# Reshaping a minibinder against a bacterial GRAM domain

A phenylalanine on a β-strand is the landmark of this site on a bacterial GRAM domain-containing protein. Around it lie glycines, loop tryptophans and scattered polar side chains, facing a helical minibinder of 74 residues.

Target sequence: MKIGDWWLAKQDALINETVEWSFFANRSQSANRAVGGKLFVTNKRLLFSPHYFDYILNGKIWQTELRNVRQIGVLKKGGDVFGGGLRDRLRIDLRDGQTELFVVNNLTKIVERLRSTIIEKE

Starting binder: GLSEEVKKLIKQSAIEMYEETVEDEPDEEFLKYLDEFVDFVDEYLEDESRPFSWATISLFMFEIVDDYLEEKNQ

All structures and outcomes here are model predictions, not experimental results. Each variant is compared with its parent, the best design so far. Substitutions always refer to the binder.

## 1. F52R/W54Y/F62T

Binder F52 rests on target F53, W54 covers the target's G36, H51 and F53, and F62 lies against its F24 and V103 to N105. The predicted binding outlook is strongly negative, and no reliable pose emerges. Three aromatic contacts change together, so none can be singled out.

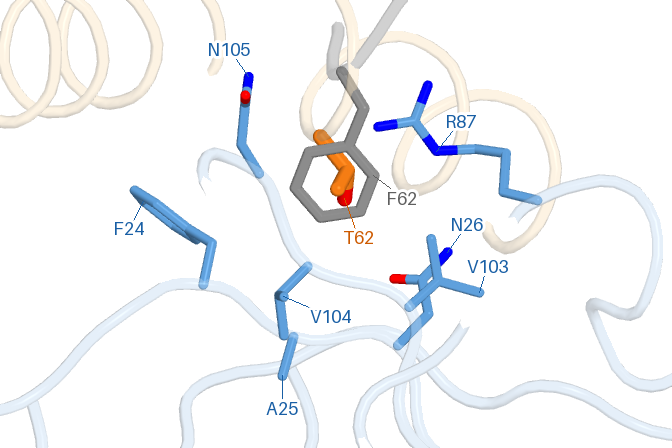
F62T, laid onto the parent's pose near target F24 and V103 to N105, with the old side chain gray, the new one orange and target residues blue. Here and below, any dashes link polar atoms that lie close in one sampled model; the text counts only contacts that most of the models share.

## 2. E20P/A55M/L59I

Binder E20 pairs with target K38 and hydrogen-bonds to the F24 backbone, A55 nestles against target A34 and V35, and L59 makes only glancing contacts. This variant shows much poorer predicted binding, without a dependable placement. Proline could disrupt helix 1 and methionine could crowd the strand, though neither is tested alone.

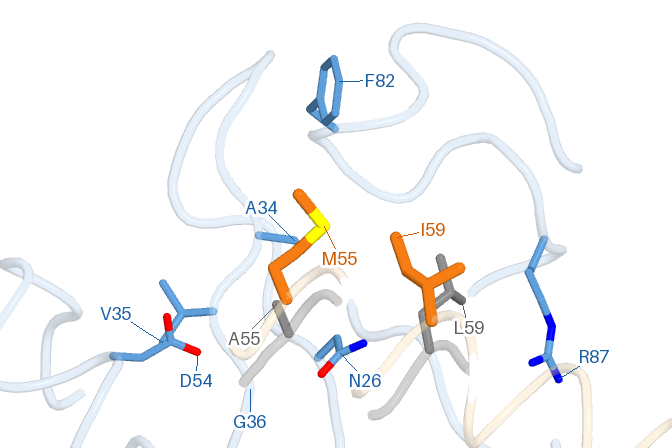
A55M/L59I near target N26, A34, V35 and R87.

## 3. S13M

Binder S13, in helix 1, sits against target F24. S13M renders the binder far less potent at binding in the prediction, which finds no convincing complex. The serine's modest contact does little to explain such sensitivity.

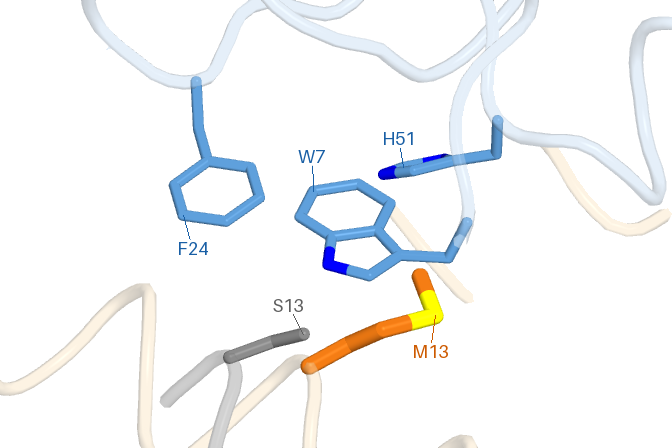
S13M with target W7, F24 and H51.

## 4. L59F/E63T

In helix 3, L59 grazes the target's N26, R87 and V103, while E63 forms a salt bridge with that arginine. Relative to the parent, the modelled interaction is much weaker and the pose uncertain. Losing an acid and adding a ring may suit this polar patch poorly.

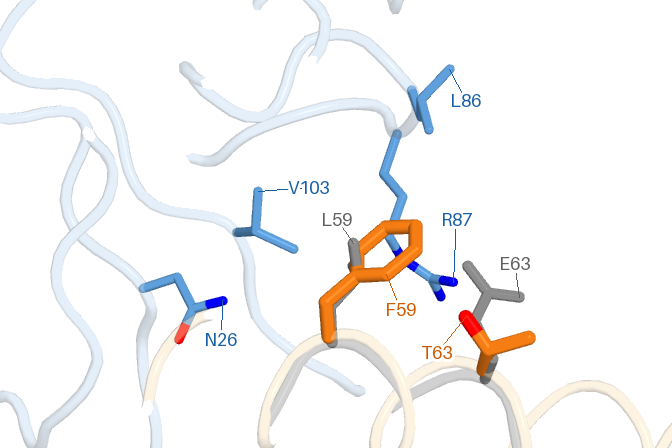
L59F/E63T with target N26, R87 and V103.

## 5. L9A/E16M/D66A

Binder L9 leans on target W7, E16 touches target F24 and pairs with K38, and D66 pairs with target R87. With these substitutions, binding is expected to be far poorer, and the binder cannot be placed reliably. Removing two salt bridges and a hydrophobic contact together may be too much.

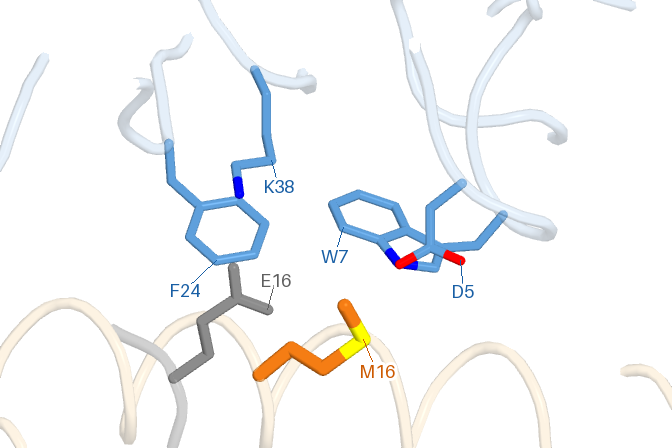
E16M with target D5, W7, F24 and K38.

## 6. S58Q/L59D

Binder S58 and L59 both only skim target N26. The calculation suggests better binding, and this variant becomes the parent. Q58 reaches the target's F24 and G36 and hydrogen-bonds to its A25 and G37 backbone, and both new residues bond to N26. Binder E20 loses its F24 packing and K38 salt bridge. Glutamine plausibly suits backbone left accessible by glycines, though the two substitutions share the credit.

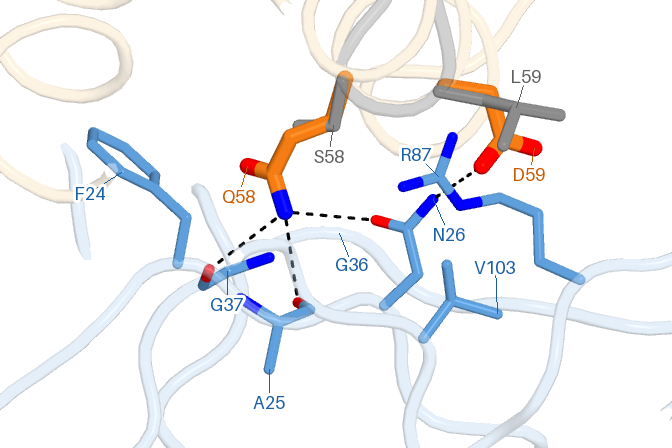
S58Q/L59D with target A25, N26, G36 and G37.

## 7. W54Y

Binder W54 spans target G36, H51 and F53, with a backbone hydrogen bond to target D54. The predicted outlook for tyrosine here is negative. Y54 keeps that bond and touches the target's H51, F53 and D54, but both it and binder Q58 lose contact with G36. The broader indole probably fills the space above the glycine better.

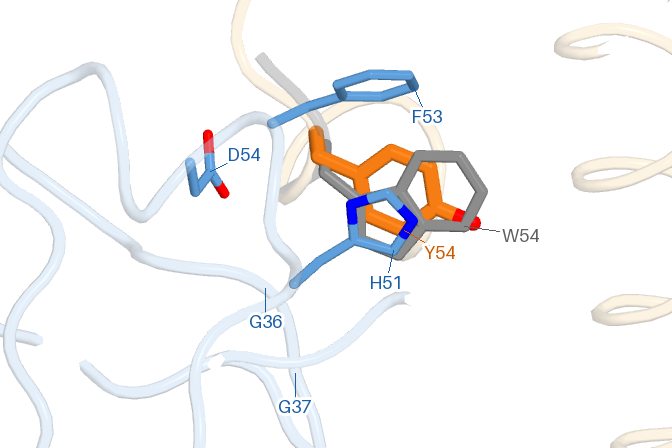
W54Y with target G36, H51, F53 and D54.

## 8. A55I/E63D

Binder A55 touches target A34 and V35, and its backbone bonds to target N26 and D54. E63 now only brushes target R87. The variant shows poorer computed binding. D63 gains a salt bridge to R87 and I55 touches more of the target, yet binder residues 55 and 59 both lose their hydrogen bonds to N26. A branched side chain may hold the helix off the strand.

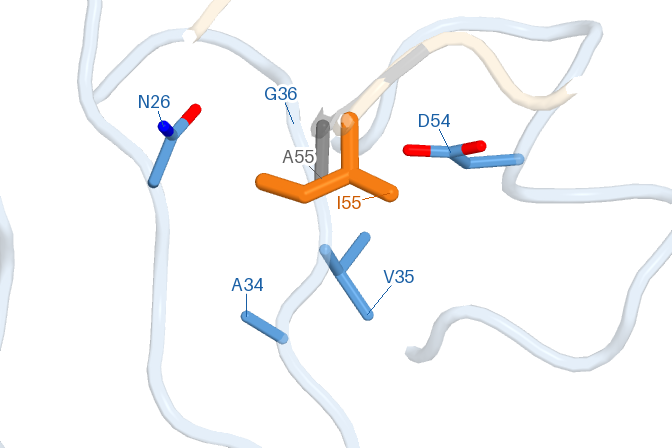
A55I with target N26, A34, V35 and D54.

## 9. L9W/S53A/Q58E

Binder L9 contacts target W7, S53 is marginally near target D54, and Q58 bonds to the target's strand backbone. These substitutions leave the binder much less potent in the model. W9 lies instead on target W6 and F53, binder V6 loses F53, and A53 remains peripheral. E58 bonds to the target's N26 and G37 backbone but loses A25 and F24. Unlike glutamine, glutamate's charged side chain cannot donate a hydrogen bond, which may contribute.

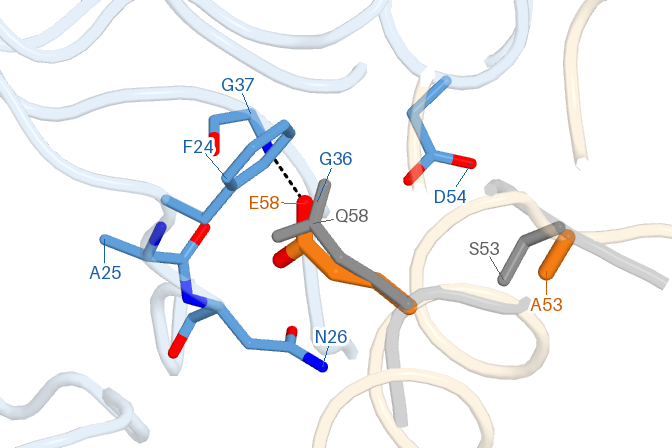
Q58E/S53A with target A25, N26, G37 and D54.

## 10. L9N

The leucine at binder position 9 lies against target W7. Relative to the parent, L9N makes the predicted interaction neither stronger nor weaker, and it is not kept. Asparagine still touches W7 and adds a hydrogen bond to target H51, while binder E16 and E23 lose salt bridges to target K38 and K109. The gains and losses may cancel.

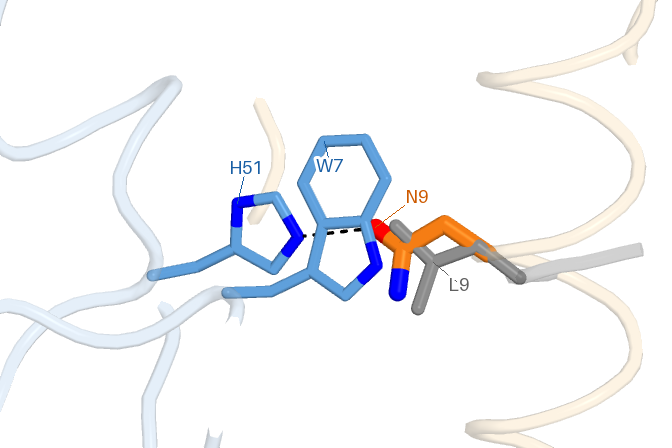
L9N with target W7 and H51.

## 11. V6T/E16L/F62Q

Binder V6 touches target F53, E16 meets target F24 and K38, and F62 covers target F24 and V103 to N105. If all three are replaced, binding is expected to be better, and this becomes the parent.

T6 only grazes F53, while L16 stays on F24 and binder E20 recovers its F24 packing and K38 salt bridge. Q62 hydrogen-bonds to the target's V103 backbone and engages N105, although binder Q58 and D59 give up their bonds to N26. An amide may suit this strand end better than a ring, but no substitution is isolated.

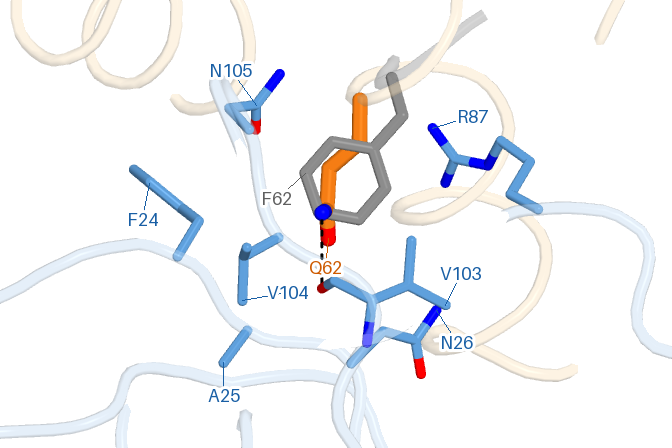
F62Q with target F24, V103, V104 and N105.

## 12. I57L/Q62F

Binder I57 has no persistent target contact, whereas Q62 bonds to target V103 and N105. The model suggests poorer binding. L57 stays out of the interface, and F62 regains its hydrophobic contacts at the expense of the V103 hydrogen bond. Binder M17 and T21 leave target N105, and D59 loses a salt bridge it had formed with target R87. Position 62 is the likelier cause, though I57L could affect the binder's own packing.

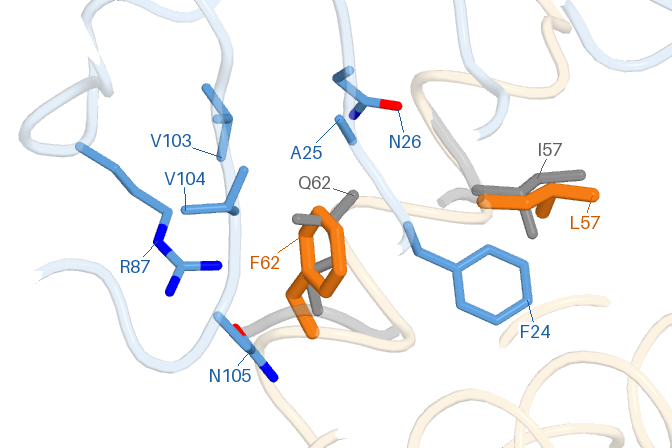
Q62F/I57L with target F24, R87 and V103 to N105.

## 13. S13A

In this parent, binder S13 makes only faint contact with target F24. The computed outlook for alanine is sharply negative, with no trustworthy pose. Since both alanine and methionine fare badly, crowding cannot be the whole story. The hydroxyl may matter, but the contacts do not show how.

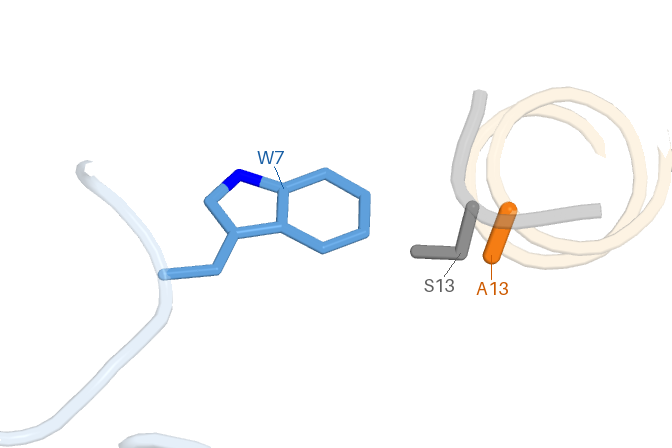
S13A near target W7.

## 14. W54Y/Q62F

Binder W54 covers target G36, H51 and F53, and Q62 holds the target's V103 backbone. This variant shows far poorer predicted binding. Y54 retains G36 this time, so losing that contact cannot fully explain tyrosine's cost. F62 again lacks the V103 bond, and the same contacts with target N105 and R87 disappear as in variant 12. The two penalties plausibly add.

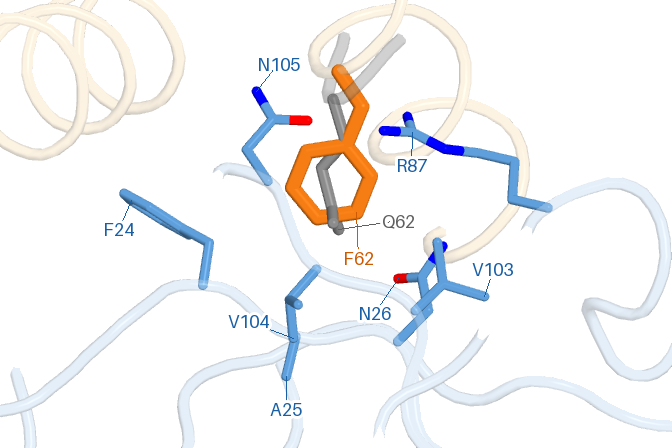
Q62F with target F24, R87 and V103 to N105.

## 15. F52Q

Binder F52, in the loop before helix 3, rests on target F53. F52Q renders the binder more potent in predicted binding and is carried forward. Q52 merely grazes target L57, so new contacts do not explain the gain. A polar residue may simply suit this loop at the interface rim.

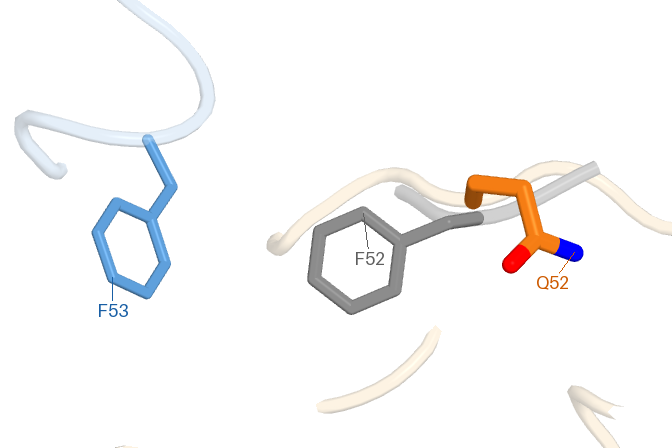
F52Q beside target F53.

## 16. E20R/L69I

Binder E20 lies on target F23 and F24, bonds to the F24 backbone and pairs with K38. Binder L69 touches target N106. Relative to the parent, the computed interaction is far weaker, with no settled pose. Arginine would put a positive charge near K38, a plausible cause, though L69I may contribute.

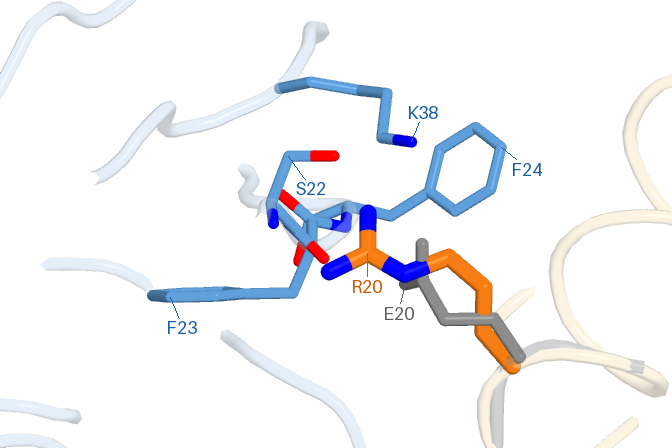
E20R, laid onto the parent's pose, with target F23, F24 and K38.

## 17. S13L/L69I

Binder S13 lightly touches target F24, and L69 rests on target N106. With both replaced, binding is expected to be much poorer. L13 contacts target W7, while I69 has no lasting partner. The result fits a preference for serine at position 13, but the lost N106 contact may also count.

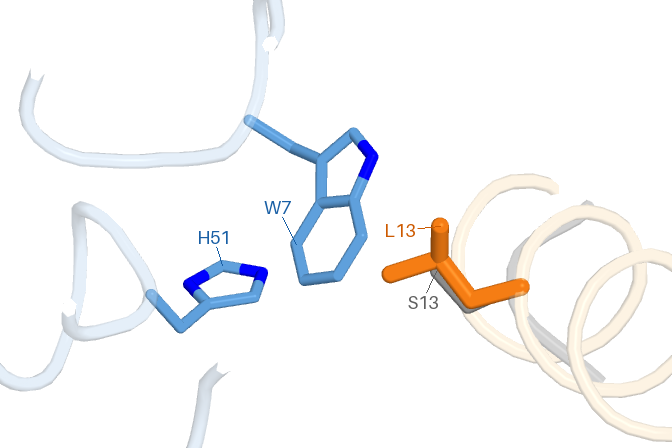
S13L with target W7 and H51.

## What the target wants

The best design is variant 15, which carries V6T/E16L/F52Q/S58Q/L59D/F62Q. It is predicted to bind far better than the start, with a confidently modelled interface.

Final binder: GLSEETKKLIKQSAILMYEETVEDEPDEEFLKYLDEFVDFVDEYLEDESRPQSWATIQDFMQEIVDDYLEEKNQ

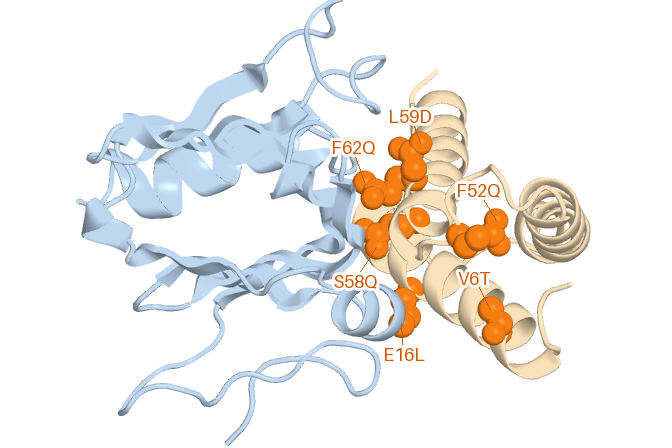
The final complex, with the target pale blue, the binder pale orange and side chains that differ from the start as orange spheres.

On helix 1, the predictions favor hydrophobic L16 and M17 against target F24, with an acid at position 20 for target K38. They also favor keeping S13, for reasons the contacts leave unclear. Binder position 9 tolerates asparagine, and loop position 52 prefers glutamine to phenylalanine.

On helix 3, they favor tryptophan at 54 over target G36, H51 and F53, and a small residue at 55 against target A34 and V35. Glutamines at 58 and 62 bond to the target's backbone, D59 pairs with target R87, and D66 and L69 meet target N105 and N106. Apart from W54, these preferences rest on combined substitutions.

The predictions argue against nonpolar replacements at binder position 13 and tyrosine at 54. Less firmly, they disfavor proline or arginine at 20, bulk at 55, glutamate at 58 and a return to phenylalanine at 62.